# Mutating a minibinder against a Sel1 repeat family protein

The target was a Sel1 repeat family protein from Actinomadura montaniterrae.

Target sequence: MRLTESQRATVAGYGPHGRGLLGRAAAGDADALYRVAVLLGTDPARGEETVPLLIEAAAAGHPGALDLLDASPDGLDAQEAARHAHRLGDRAGRGRDRAGREVALVYYQAAVRGGRLDAAFAITEILQHADGPPGGGRPG

Starting binder sequence: SEERRRREEMVERLRRLLRILKRYFKEYPEIVLDILEMMLPEAEEHPELRREIEEFKREVEAFMA

The predicted pose of the binder on its target:
């Protein structure tokens, strides 16, 4: 799948995770195509741009892409994209390691851009946890 | 009323969110700015809170400039 320069710049703006998605999407990775569509689709002006990405991911069997196309055949609604981004953030943060939290911040930020207040609170939990309380206990 | 209670709970949640963002904005200014932009419509009926959000938003924007 060939992305426009504007699409690439937007996704790359999410940092190393976003840049890695661009490489995987260029190679046809269905999960990467789905994630790129979600990151773009939280901008309400870019919903139509997501259709070719979701079609390619769906053709490769990605269930999330199939669900999004059924719900929004003309492109992602920003609130729907934000819900998917929030779920991706939750998934990335499940392991509670630093790398997972960094990826979770990417998707929670995207969800915030799509108007999802719950993702803002999820971000604050990560910020407070990364700062750590003084004299914090050892993980069990 | 239930509507008044829900609005008061939302204001308290937004004030807590604002306090936390003020502690971390220098490390994550773009994220904080995105959150502040999203908070403004939620504070529309609370002028004092909306003014606090706008004032802090200007501080974050100045830091990023």
């Amino acid at each position: 799948m060939r992305l426009t320069e504007s699409q690439r710049a937007t996704v790359a703006g999410y940092g190393p995770h976003g840049r890695g998605l661009l490489g995987r999407a260029a190679a046809g990775d269905a999960d990467a195509l789905y994630r790129v569509a979600v990151l773009l689709g939280t901008d309400p002006a870019r919903g139509e741009e997501t259709v070719p990405l979701l079609i390619e991911a769906a053709a490769a069997g990605h269930p999330g892409a199939l669900d999004l196309l059924d719900a929004s055949p003309d492109g992602l609604d920003a609130q729907e994209a934000a819900r998917h981004a929030h779920r991706l953030g939750d998934r990335a943060g499940r392991g509670r390691d630093r790398a997972g939290r960094e990826v979770a911040l990417v998707y929670y930020q995207a969800a915030v851009r799509g108007g999802r207040l719950d993702a803002a609170f999820a971000i604050t939990e990560i910020l407070q946890h990364a700062d750590g309380p003084p004299g914090g206990g050892r993980p069990g | 009323s239930e509507e008044r209670r829900r609005r008061e709970e939302m204001v308290e949640r937004l004030r807590r969110l604002l306090r936390i963002l003020k502690r971390y904005f220098k490390e994550y200014p773009e994220i904080v700015l995105d959150i502040l932009e999203m908070m403004l419509p939620e504070a529309e009926e609370h002028p004092e809170l909306r003014r606090e959000i706008e004032e802090f938003k200007r501080e974050v924007e100045a830091f990023m400039a």

All structures and outcomes here were computed, and none was confirmed by experiment.

## Variant 1: R23K/Y24F

The double mutation R23K/Y24F, in the binder's first helix, scored level with its parent, the starting design, and was not kept. Neither arginine nor lysine at position 23 made steady contact with the target. F24 lay against target L127, Q128 and D131 as the tyrosine had, but lacked the hydroxyl to hydrogen-bond with D131. That bond therefore appeared dispensable.

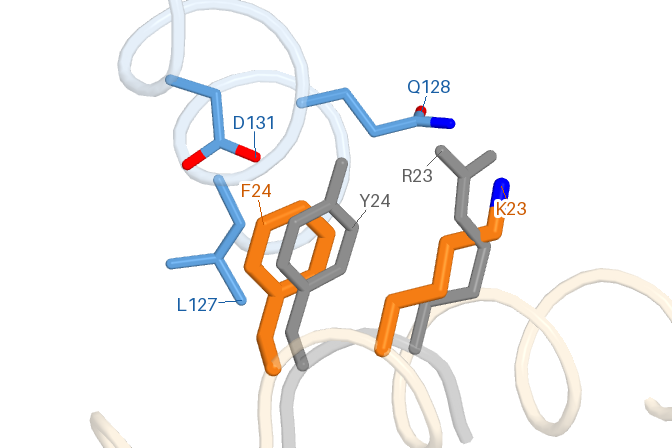
R23K/Y24F, with old side chains in gray, new ones in orange, and target L127, Q128 and D131 in blue. Dashes in these pictures mark polar contacts in a single prediction; the text counts only contacts that most of the models share.

## Variant 2: I20N/L21R

I20N/L21R, also in the first helix, came out far behind in the prediction. Binder I20 had rested on target T124 and Q128, and L21 had grazed T124, but neither replacement held a contact. The binder shifted, and its L17 left target A120 and F121. Two polar side chains probably disrupted a hydrophobic face of the helix, although their effects could not be separated.

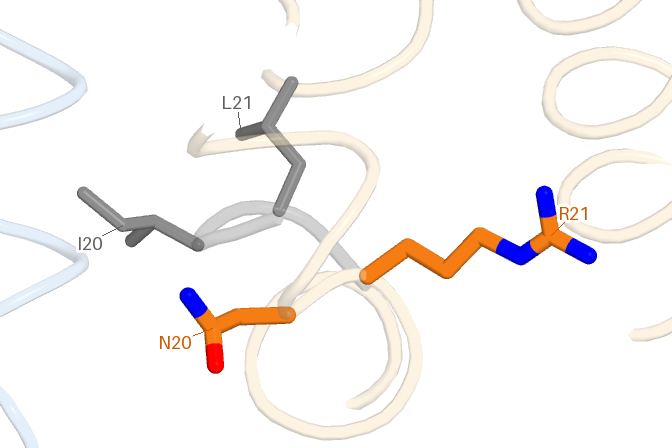
I20N/L21R, with the old binder laid onto the new pose and no target residue near enough to be drawn.

## Variant 3: Y24H/I35V

With one mutation in each helix, Y24H/I35V scored below the parent. H24 touched target L127 and hydrogen-bonded to its backbone, but gave up Q128 and D131. V35, one carbon smaller than isoleucine, kept target V112 and A120 but no longer reached I123. Either mutation could have been responsible, and new contacts elsewhere did not compensate.

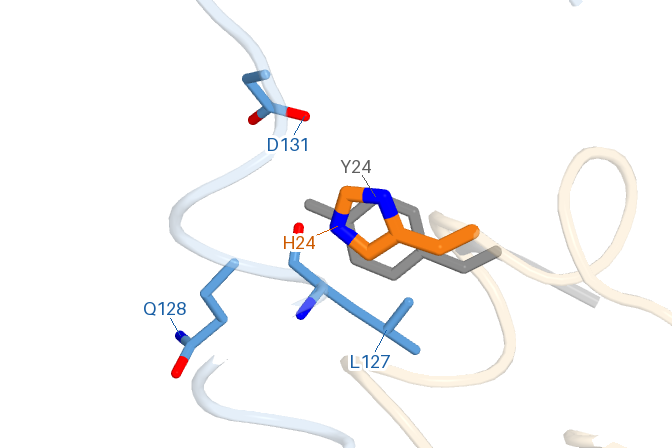
Y24H, from the Y24H/I35V variant, with target L127, Q128 and D131.

## Variant 4: R13F

R13F was computed to be strongly unfavorable. In the first helix, R13 had leaned on target F121. The phenylalanine touched both F121 and target L117, while binder L17 lost its contact with F121. A rigid ring may have disturbed packing that the flexible arginine allowed, so an added hydrophobic contact was no guarantee of a gain.

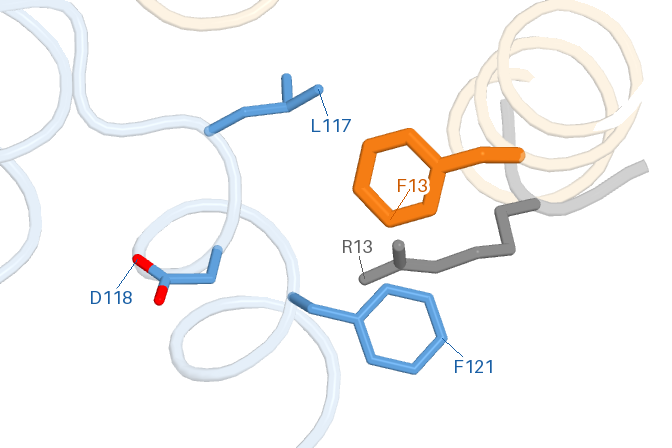
R13F with target L117, D118 and F121.

## Variant 5: L21E/Y24D

By the model, L21E/Y24D was less likely to bind than the parent. E21 brushed target T124, much as leucine had. D24 lost the tyrosine's contacts with target L127 and D131 and only skimmed Q128, which binder I20 also released. Lost packing and repulsion between the new acids and target D131 were both plausible causes.

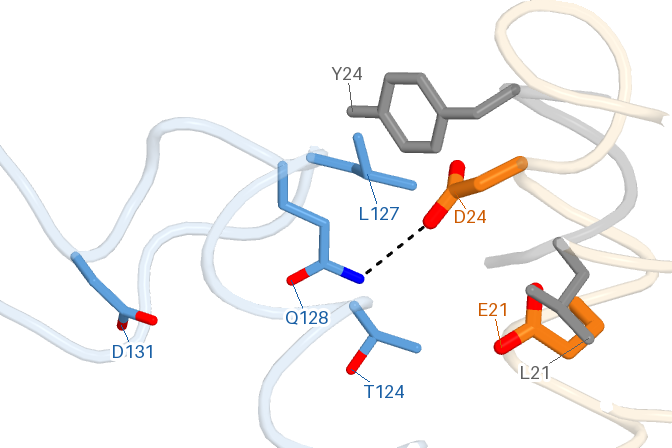
L21E/Y24D with target T124, L127, Q128 and D131.

## Variant 6: Y24H

On its own, Y24H came out ahead in the prediction and became the new parent. The smaller ring stayed against target L127 and Q128 but lost the tyrosine's packing and hydrogen bond with D131, so the contacts did not explain the gain. The result did point to I35V as the liability in variant 3, perhaps because valine fell short of target I123.

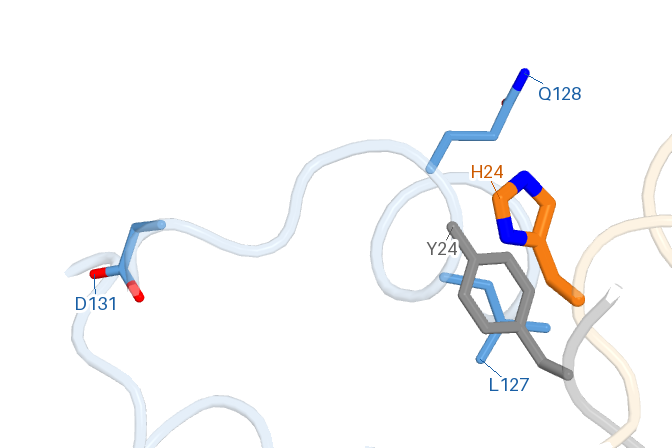
Y24H with target L127, Q128 and D131.

## Variant 7: D34E

D34E, in the second helix, scored far below the new parent. Both acids formed a hydrogen bond with target Q109 and a salt bridge with target R113, but only aspartate also packed against R113. The longer, more flexible glutamate may have fitted less snugly, though the visible change was small for so large a penalty.

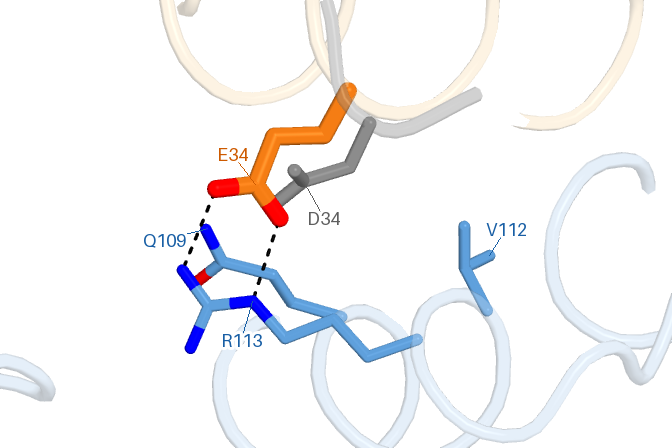
D34E with target Q109, V112 and R113.

## Variant 8: L21F/E30L

The pair L21F/E30L was computed to be unfavorable. F21 pressed against target T124 and L127, which leucine had only grazed, while L30 lost the glutamate's faint contact with target Q109. Along the second helix, binder I31, I35 and M38 lost contact with target Q109, A120 and G115, respectively. The bulky ring may have propped that helix away, but its effect was not isolated.

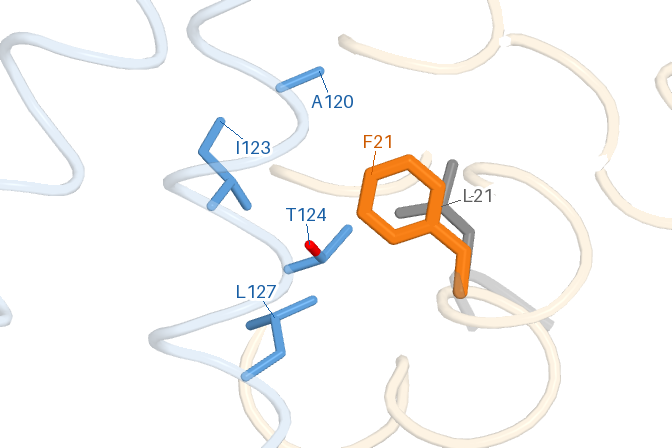
L21F with target A120, I123, T124 and L127.

## Variant 9: I20V/M38L

I20V/M38L scored above the parent, and both mutations were carried forward alongside Y24H. Their target partners stayed the same: T124 and Q128 for V20, and V112, G115 and L117 for L38. Valine is smaller than isoleucine and leucine less flexible than methionine, so either might have refined the hydrophobic fit. The contacts did not reveal which mattered.

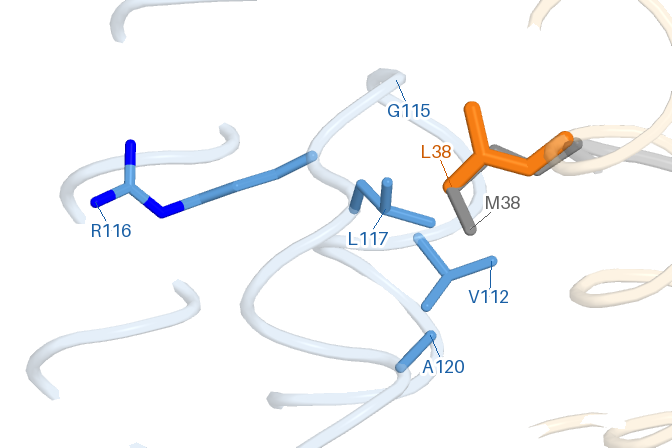
M38L with target V112, G115, R116, L117 and A120.

## Variant 10: L17A

L17A made the design more likely to bind, by the model, and joined the parent. In the middle of the first helix, alanine kept the leucine's contacts with target F121 and T124 and lost A120. Meanwhile, binder M10 and L14 reached target F121, and binder V20 reached target L127. Removing bulk apparently let the neighboring side chains settle against the target.

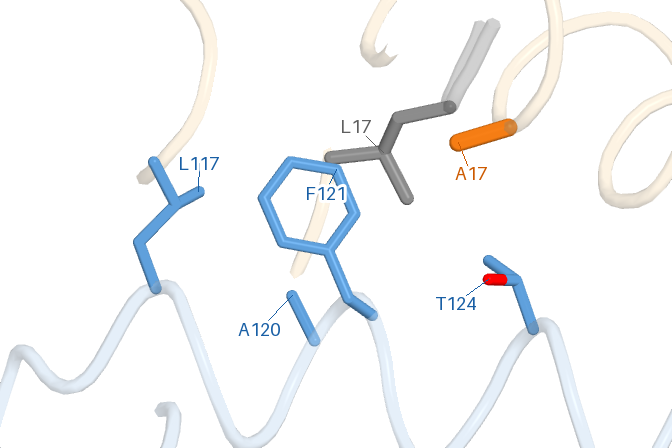
L17A with target L117, A120, F121 and T124.

## Variant 11: E42A

E42A left the prediction about unchanged and was not adopted. The glutamate, in the second helix, had lain against target L117, which alanine scarcely reached. A leucine side chain offers nothing for a charge to pair with, and this contact seemed to contribute little.

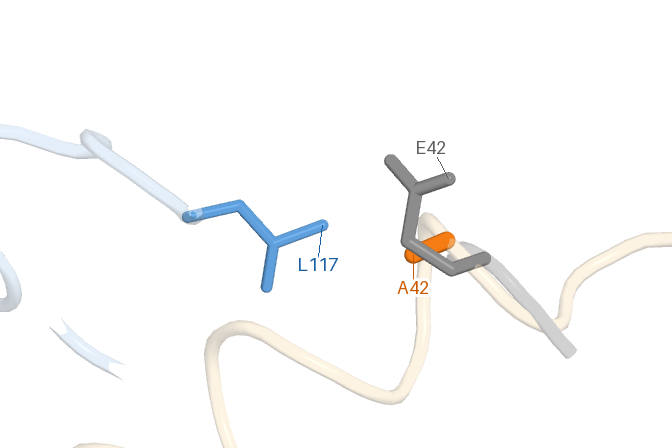
E42A with target L117.

## Variant 12: H24K

H24K came out even with the parent, so histidine stayed. In this parent, H24 touched target L127 and D131 and hydrogen-bonded to both, in the case of L127 through the backbone. Lysine still lay on L127 but bonded to the backbone of target A130, and binder R23 lost its salt bridge to D131. Packing on L127, shared by every tolerated residue at position 24, seemed to matter more than any particular polar bond.

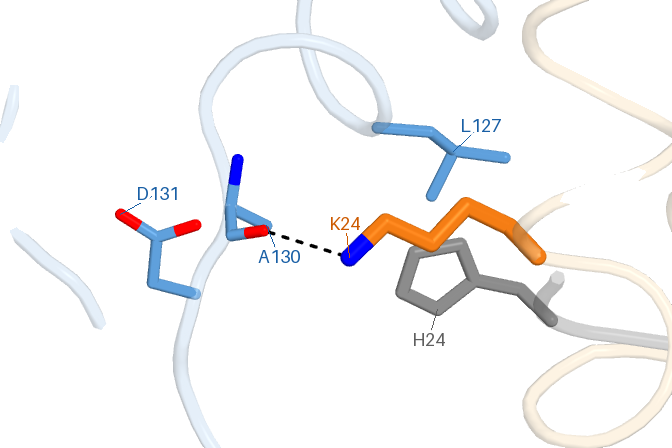
H24K with target L127, A130 and D131.

## Variant 13: E30N

E30N was computed to be neutral and was not retained. Binder E30, in the second helix, had only skimmed target Q109 and R113, and asparagine skimmed Q109 alone. The negative charge apparently added little despite the nearby arginine.

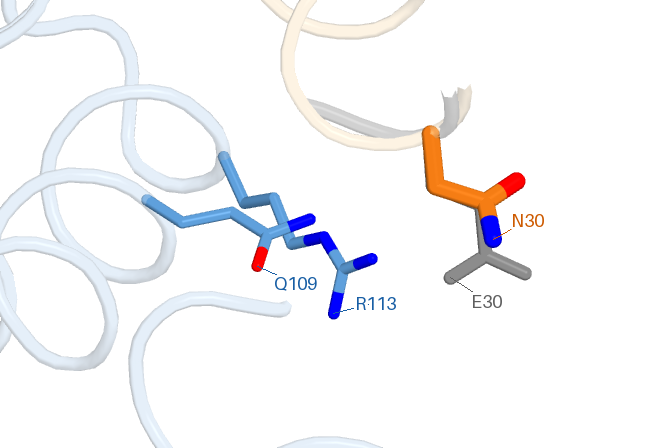
E30N with target Q109 and R113.

## Variant 14: E30T

At the same position, E30T scored on a par with the parent, which was kept. Threonine replaced the glutamate's glancing contacts with a hydrogen bond to target Q109. Such bonds at the edge of an interface compete with water, which may explain why this one brought no gain.

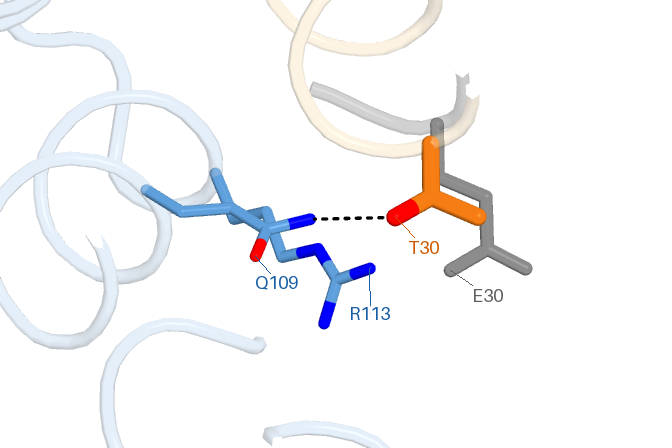
E30T with target Q109 and R113.

## Variant 15: Y28M

Y28M, in the loop between the binder's first two helices, came out behind in the prediction. Tyrosine had spanned target L105 and L127 and hydrogen-bonded to target E102, whereas methionine retained only L127. A broad ring with a polar tip probably suited this patch of two leucines and an acid better than a flexible chain did.

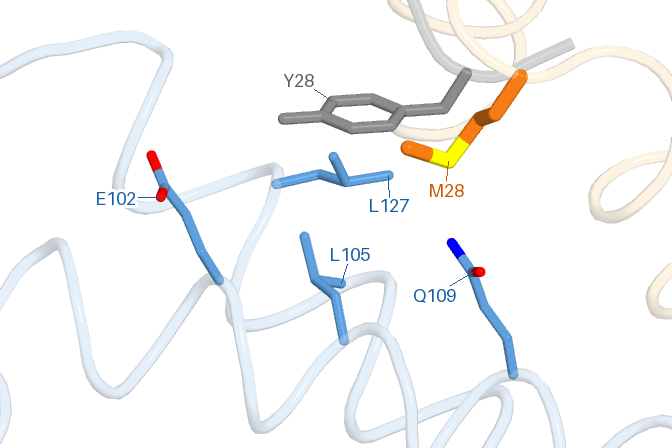
Y28M with target E102, L105, Q109 and L127.

## Variant 16: L21K

The L21K variant was much less likely to bind, by the model. Leucine had packed against target T124 in this parent, and lysine formed a hydrogen bond to it instead. That bond probably could not repay the cost of placing a charge in largely hydrophobic surroundings. This agreed with the losses in the double mutants containing L21R and L21E.

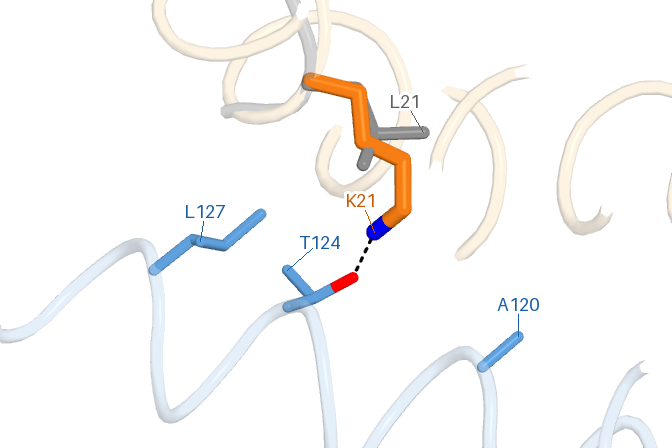
L21K with target A120, T124 and L127.

## The final design

The best design was variant 10, which carried L17A/I20V/Y24H/M38L. It scored far above the starting design, and its interface was predicted with confidence.

Final binder sequence: SEERRRREEMVERLRRALRVLKRHFKEYPEIVLDILELMLPEAEEHPELRREIEEFKREVEAFMA

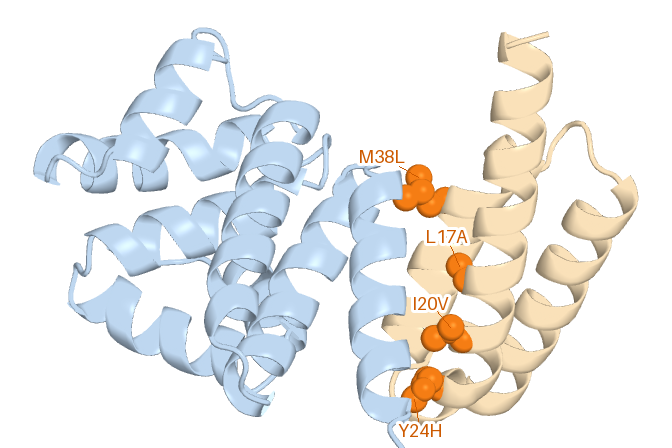
The final complex, with the target in pale blue, the binder in pale orange, and side chains that differ from the start as orange spheres.

## What this target wanted from a binder

The predictions favored compact hydrophobic side chains where the binder's first helix met target F121, T124 and L127: alanine at 17, valine at 20 and leucine at 21. Binder M10, R13 and L14 completed the packing around target F121. Position 24 did best with histidine or lysine lying on target L127, and loop position 28 with a tyrosine that reached target E102, L105 and L127.

On the second helix, the favored design had aspartate at 34 for target Q109 and R113, isoleucine at 35 for V112, A120 and I123, and leucine at 38 for the stretch around G115 and L117. The gain from V20 and L38 was seen only as a pair. Binder positions 23, 30 and 42 tolerated the replacements tried in the neutral variants.

The predictions disfavored phenylalanine at 13, lysine at 21, methionine at 28, a longer acid at 34 and, by inference, a shorter side chain at 35. Double mutants with asparagine at 20, a charged or aromatic residue at 21, or aspartate at 24 also fell behind. Overall, they favored side chains sized to let both helices lie against the target, and an extra contact or hydrogen bond at one position was no reliable sign of improvement.